Scientist: The target is a NifU-like protein from Planctomycetaceae: MGRFSDVLMDHFTYPRNSGALEAPDRVGLAGSPGQGPFMSLHLRLEGRTVAAARFQTYGCGASIAAGSMLTEMVVGRTVDECRALTAERLSEALEGFPPDKLHCPVLAVAALHRALEGDA

The starting design is a 63-residue minibinder: QSWKKEILEEFLSSDLSFEELLEILKKKYEEAKSSGGGDDEEIKIYQKLIKVLEKQLENLKKQ

Where does it sit?

Colleague: Its first helix covers target Phe4, Leu8, Met9 and Phe12, and its second meets target Tyr58 and Gly59. The third runs from target Thr13 toward Gln56 and Phe38. All structures and binding outcomes here are computed predictions, not measurements.

Scientist: Is the binder with p.Ser17Tyr and p.Leu60Val predicted to outperform the start?

Colleague: Yes, and both swaps carry forward. In the binder's loop, Ser17 only grazes target Tyr58, whereas tyrosine lies against Pro37, Tyr58 and Gly59. Val60, in helix 3, keeps leucine's contacts with target Phe38 and Tyr58. The broad ring plausibly helps, though neither swap is tested alone.

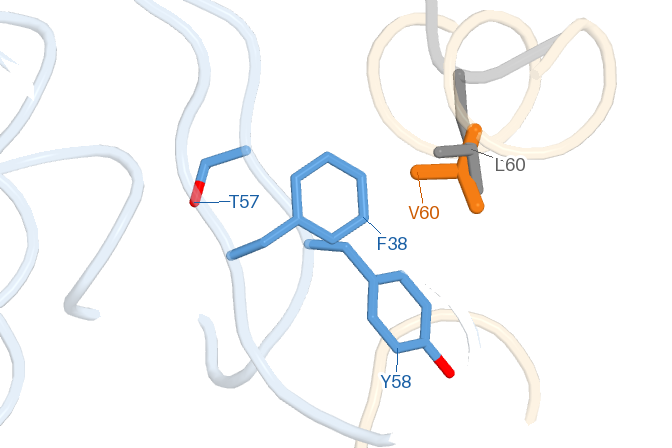
The swap p.Leu60Val beside target Phe38, Thr57 and Tyr58, with the old side chain gray, the new orange and the target blue. Dashes in these pictures mark polar contacts in a single prediction; some don't hold up in repeat predictions, and the text doesn't count them.

Scientist: Are p.Leu8Ile and p.Leu21Ile deleterious to binding?

Colleague: Yes, the pair is predicted to be deleterious. In helix 1, Ile8 still touches target Met9 and Phe12, while helix 2's position 21 loses only a glancing contact with target Gly61. That hardly explains the drop.

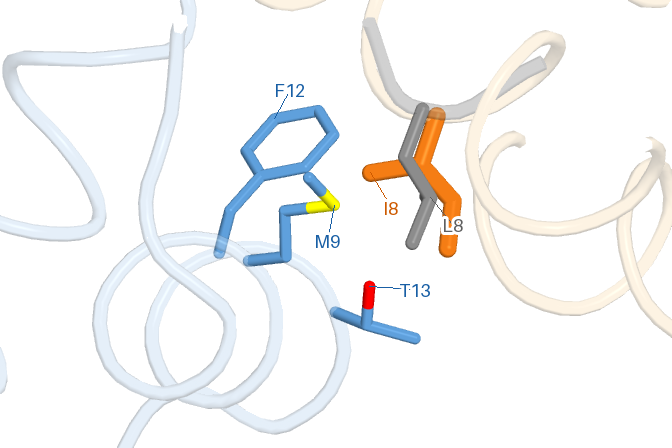
The swap p.Leu8Ile beside target Met9, Phe12 and Thr13.

Scientist: After p.Leu12Ile, p.Leu16Phe and p.Asn59Ser, how well should it bind?

Colleague: Far less well, by prediction. Binder Leu12, in helix 1, nestles among target Phe4, Leu8, Met9, Phe12 and Ala62. Isoleucine reaches them all, but its branching may fit differently, and binder Leu8 loses target Phe12. Loop residue 16 stays peripheral, and Ser59 in helix 3 adds hydrogen bonds to target Gln56.

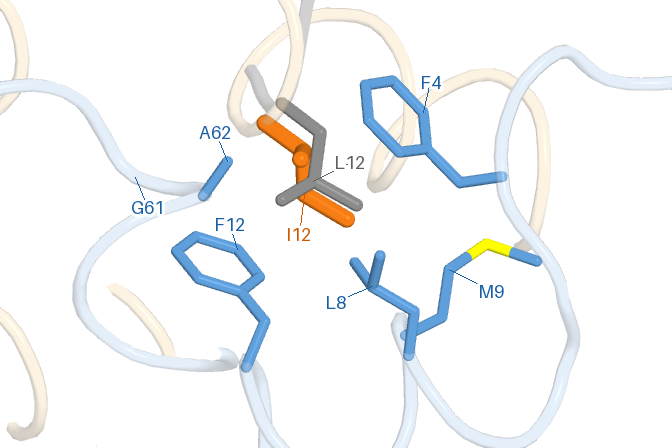
The swap p.Leu12Ile among target Phe4, Leu8, Met9 and Phe12.

Scientist: Is the variant with p.Ser14Leu, p.Tyr17Glu, p.Phe18Trp and p.Asn59Leu the better binder?

Colleague: No, it is predicted to be much worse. Loop residue 14 loses its backbone hydrogen bond to target Lys101, and Glu17 replaces the ring's packing with a hydrogen bond to target Tyr58. Trp18, in helix 2, and Leu59 both gain contacts, apparently without compensating.

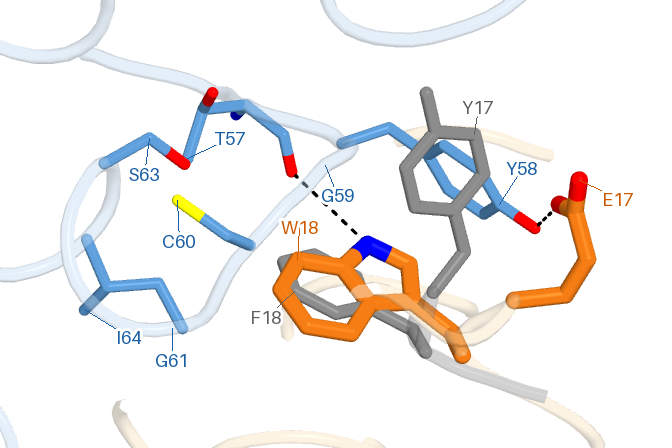
The swaps p.Phe18Trp and p.Tyr17Glu along target Thr57 to Gly61.

Scientist: Do p.Leu12Val and p.Asn59Thr outperform the best design so far?

Colleague: No, the variant is predicted to underperform badly, with no reliable placement on the target. Valine may be too short for leucine's hydrophobic pocket, but threonine's share is unknown.

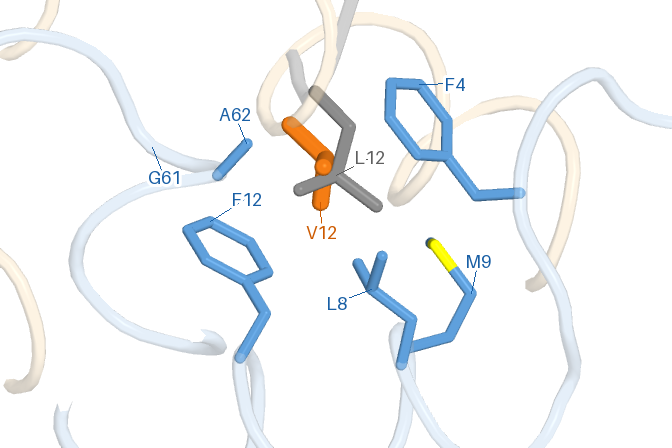
The swap p.Leu12Val with target Phe4, Leu8, Met9 and Phe12.

Scientist: Are p.Lys5Val, p.Ser13Trp, p.Lys48Trp and p.Asn59Ser deleterious?

Colleague: Yes, severely so in the prediction, and the binding geometry is uncertain. In helix 1, valine cannot make Lys5's salt bridge to target Asp6, and tryptophan removes the Ser13 hydroxyl that bonds to target Arg3. Another bulky ring replaces helix 3's Lys48 beside target Thr13 and Tyr14. Any of the four swaps could contribute.

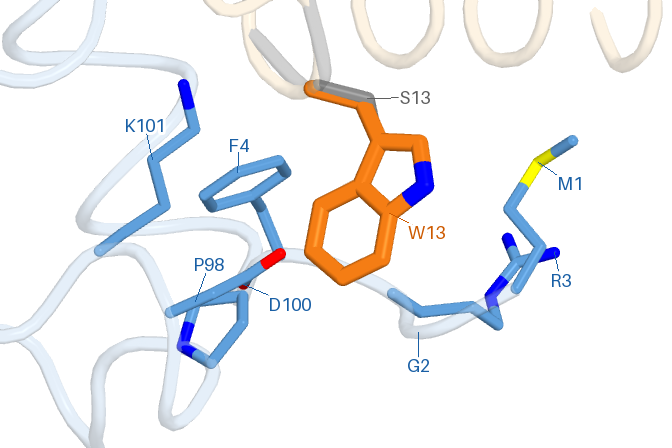
The swap p.Ser13Trp near target Arg3, Phe4 and Lys101.

Scientist: How well does it bind after p.Lys5Glu and p.Lys55Asn?

Colleague: It is expected to bind about as well, so neither is kept. Glu5 puts a like charge beside target Asp6, while position 55 in helix 3 goes from touching target Ser18 to hydrogen bonding with it. Either the effects cancel or the salt bridge matters little.

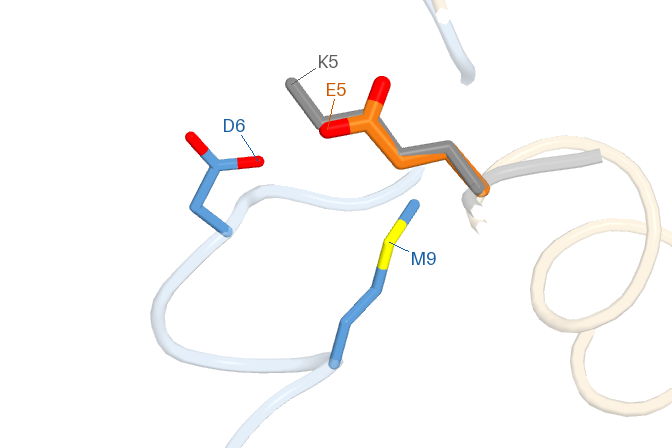
The swap p.Lys5Glu beside target Asp6 and Met9.

Scientist: Do p.Lys5Ala and p.Leu12Met make the better binder?

Colleague: No, it is predicted to be far worse. Ala5 lets go of target Asp6 and Met9, and Met12 misses target Ala62. Since the previous variant tolerates losing the salt bridge, I suspect position 12.

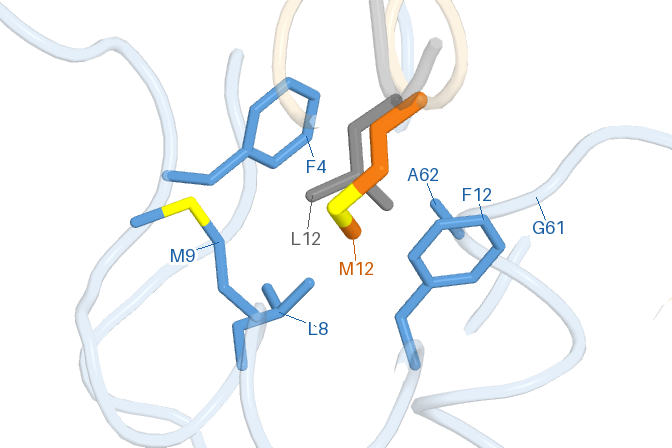
The swap p.Leu12Met among target Phe4, Phe12 and Ala62.

Scientist: Does the variant with p.Ser13Asp, p.Tyr17Asn and p.Asn59Gln outperform the best design so far?

Colleague: No, it underperforms in the model. Asp13 gains a salt bridge to target Arg3 but sits near the negative Asp100. Gln59 adds a hydrogen bond to target Ser18. Asn17 merely brushes target Tyr58, so lost ring packing may outweigh the new bonds.

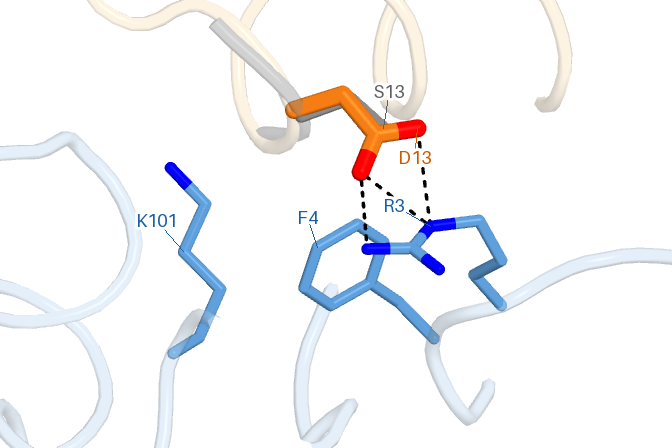
The swap p.Ser13Asp beside target Arg3, Phe4 and Lys101.

Scientist: Are p.Leu8Val, p.Glu9Ser and p.Lys48Arg deleterious?

Colleague: No, together they are predicted to be advantageous, and all carry forward. Val8 keeps target Met9 and Phe12. Ser9, also in helix 1, gives up most of glutamate's contacts, including a hydrogen bond to target Arg3's backbone. Arg48 gains one to target Thr13's backbone, and binder Leu49 now touches that threonine, which may explain the improvement.

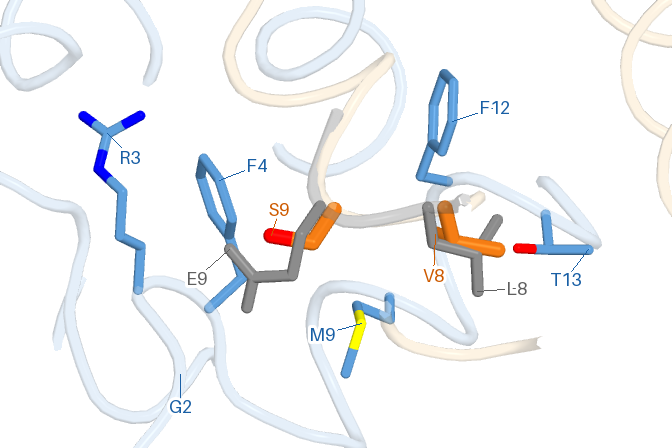
The swaps p.Glu9Ser and p.Leu8Val facing target Arg3, Phe4, Met9 and Phe12.

Scientist: After p.Phe18Leu, p.Glu19Asp, p.Gln56Met and p.Asn59Gln, how well does it bind?

Colleague: Probably better, the model suggests, so this becomes the best design so far. Leu18 loses target Cys60 but forms a backbone-to-backbone hydrogen bond with Gly59, and neighbouring Asp19 keeps the bond to target Tyr58. In helix 3, Met56 trades hydrogen bonds for packing on target Phe55, Gln56 and Thr57, which suits a flexible nonpolar chain. The longer Gln59 reaches target Gly19's backbone. The credit belongs to the group.

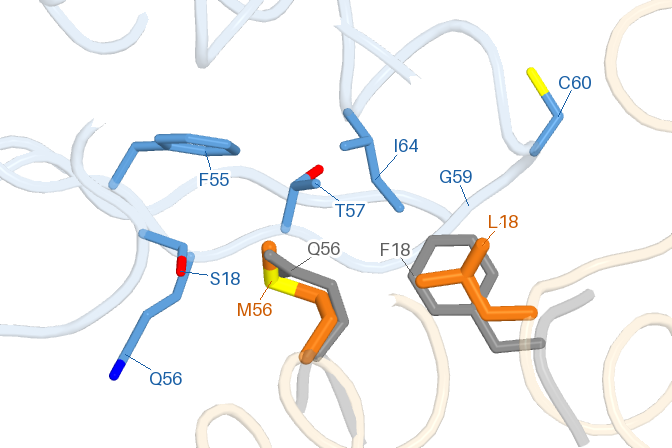
The swaps p.Phe18Leu and p.Gln56Met near target Phe55, Thr57, Gly59 and Ile64.

Scientist: Is the variant with p.Val8Phe, p.Ser13Trp, p.Val60Trp and p.Gln63Ser the better binder?

Colleague: No, it is predicted to be much worse. Phe8 loses target Phe12, Trp13 loses the bond to target Arg3, and the terminal Ser63 drops glutamine's bonds to target Ser40 and Gln56. Trp60 still touches target Phe38. Binder Lys5 also disengages, suggesting that the added bulk displaces helix 1.

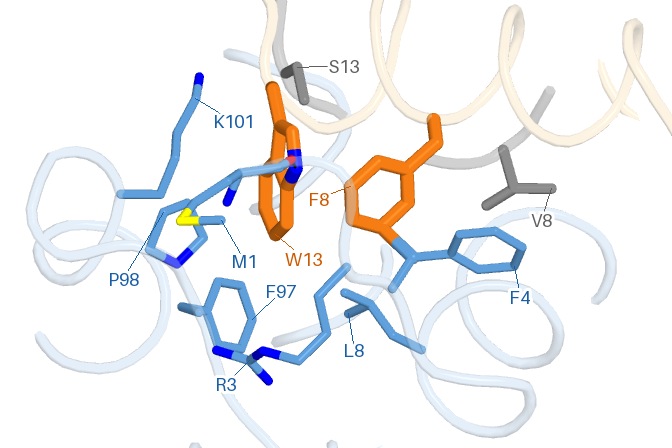
The swaps p.Val8Phe and p.Ser13Trp near target Phe4, Leu8 and Pro98, with the old binder laid onto the new pose.

Scientist: Do p.Lys5Arg, p.Val8Arg, p.Leu12Phe and p.Arg48Gln outperform the best design so far?

Colleague: No, they fall far short in the prediction. Arg8 takes over the salt bridge to target Asp6 from position 5 but leaves target Phe12. Gln48 keeps the bond to target Thr13. Phenylalanine occupies Leu12's pocket, yet binder positions 12, 13 and 15 lose their bonds to target Arg3 or Lys101, perhaps because the ring shifts this segment.

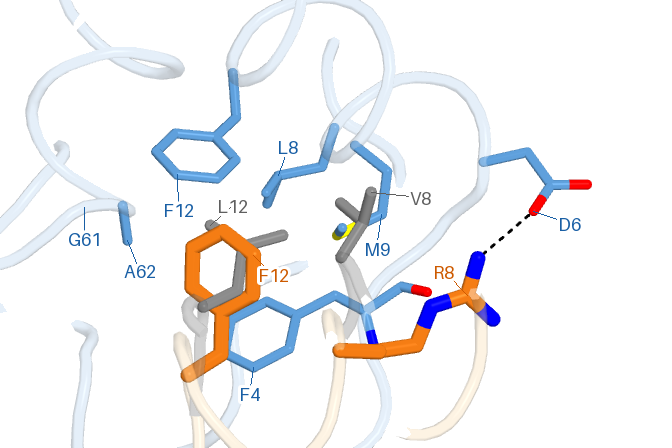
The swaps p.Leu12Phe and p.Val8Arg near target Asp6, Met9 and Phe12.

Scientist: Are p.Lys5Arg, p.Leu21Trp, p.Val52Leu and p.Val60Lys deleterious?

Colleague: Yes, the predicted loss is large. Arg5 keeps the salt bridge, Trp21 makes no lasting contact, and Lys60 brings charge against target Phe38. Leu52 adds target Phe12 to valine's contact with Pro15, but its helix 3 neighbours Leu49, Leu53 and Met56 each lose a contact, possibly through crowding.

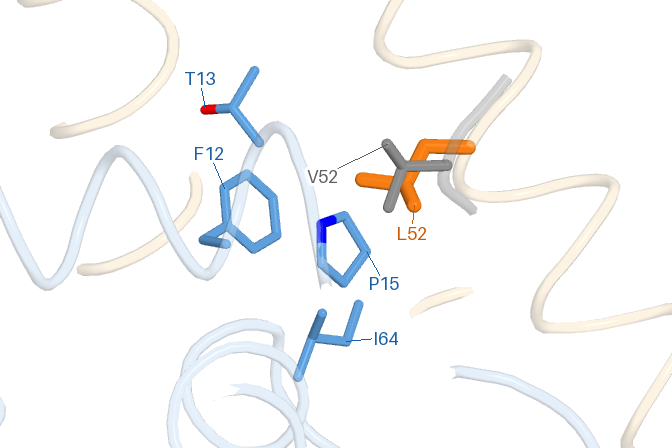
The swap p.Val52Leu beside target Phe12, Pro15 and Ile64.

Scientist: After p.Leu16Tyr, p.Leu21Glu, p.Arg48Tyr and p.Gln59Phe, how well does it bind?

Colleague: It is expected to bind far less well. The rings at 48 and 59 lose the hydrogen bonds to the backbones of target Thr13 and Gly19. Positions 16 and 21 stay marginal to the interface, though replacing leucines could unsettle the binder's fold.

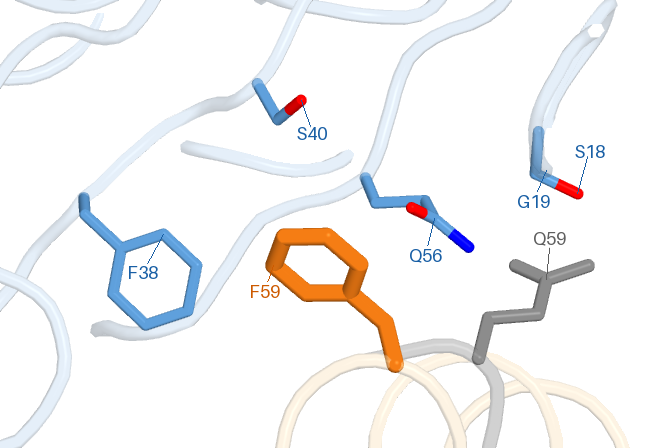
The swap p.Gln59Phe near target Ser18, Gly19 and Gln56.

Scientist: Do p.Tyr17Asp, p.Ser34Asn and p.Lys61Tyr make the better binder?

Colleague: No, it is predicted to be worse. Asp17 keeps target Tyr58 but loses Pro37 and Gly59, again suggesting that the ring matters. Position 34 in helix 2 stays off the target, and Tyr61 in helix 3 only skims target Tyr58.

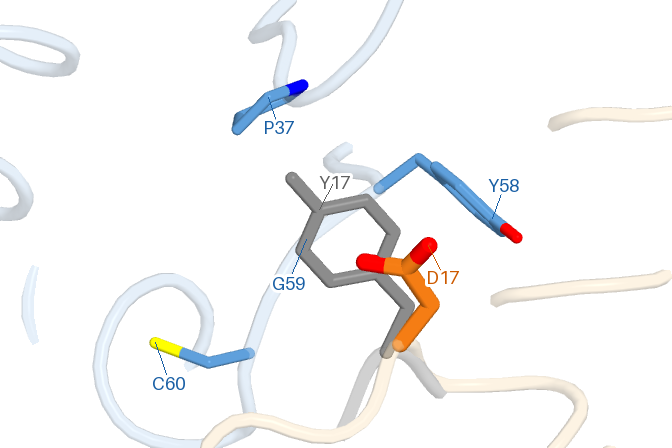
The swap p.Tyr17Asp beside target Pro37, Tyr58 and Gly59.

Scientist: Does the variant with p.Phe11Arg, p.Leu12Met, p.Leu53Val and p.Met56Leu outperform the best design so far?

Colleague: No, it is predicted to underperform greatly, and its placement is unreliable. Binder Phe11 in helix 1, Leu12 and Leu53 all pack against target Phe12, so adding charge and reshaping that cluster may disrupt it. Leucine's effect at 56 cannot be separated.

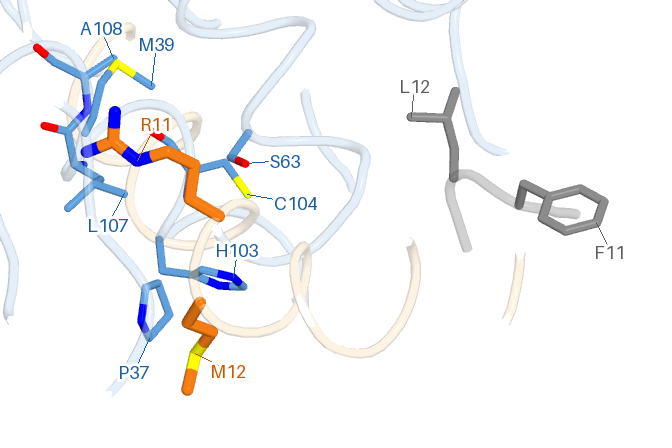
The swaps p.Leu12Met and p.Phe11Arg near target Ser63, His103 and Cys104, with the variant laid onto the earlier design's pose.

Scientist: Which design is best overall?

Colleague: The one combining p.Leu8Val, p.Glu9Ser, p.Ser17Tyr, p.Phe18Leu, p.Glu19Asp, p.Lys48Arg, p.Gln56Met, p.Asn59Gln and p.Leu60Val. It has a confidently modelled interface and is predicted to bind far better than the start: QSWKKEIVSEFLSSDLYLDELLEILKKKYEEAKSSGGGDDEEIKIYQRLIKVLEKMLEQVKKQ

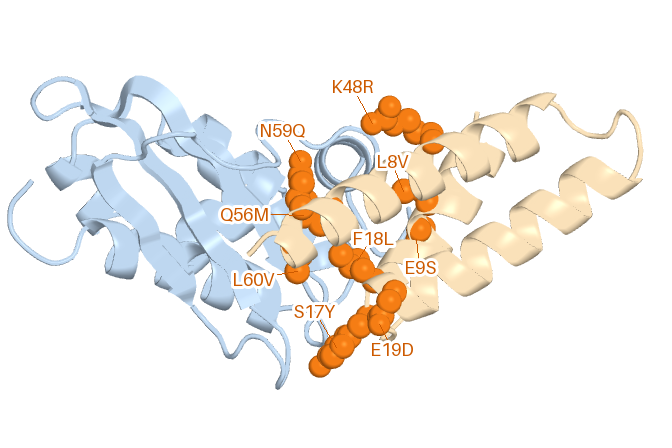
The whole final complex, with the target pale blue, the binder pale orange and side chains differing from the start as orange spheres.

Scientist: So what does this target want from a binder?

Colleague: The predictions favor a nonpolar cluster around target Phe12, formed by binder Val8, Phe11, Leu12, Leu49 and Leu53. Every variant replacing Leu12 fares far worse, though always alongside other swaps. Around target Tyr58 they favor an aromatic ring at binder 17, leucine at 18 and a hydrogen-bonding acid at 19, with Met56 and Val60 covering the nearby strands. At the edges they favor polar partners: binder Ser13, Asp15, Arg48, Gln59 and Gln63 for target Arg3, Lys101, Thr13, Gly19 and Gln56, respectively. They disfavor variants with short polar residues at 17, charge within the nonpolar cluster, or bulky rings in place of those edge partners.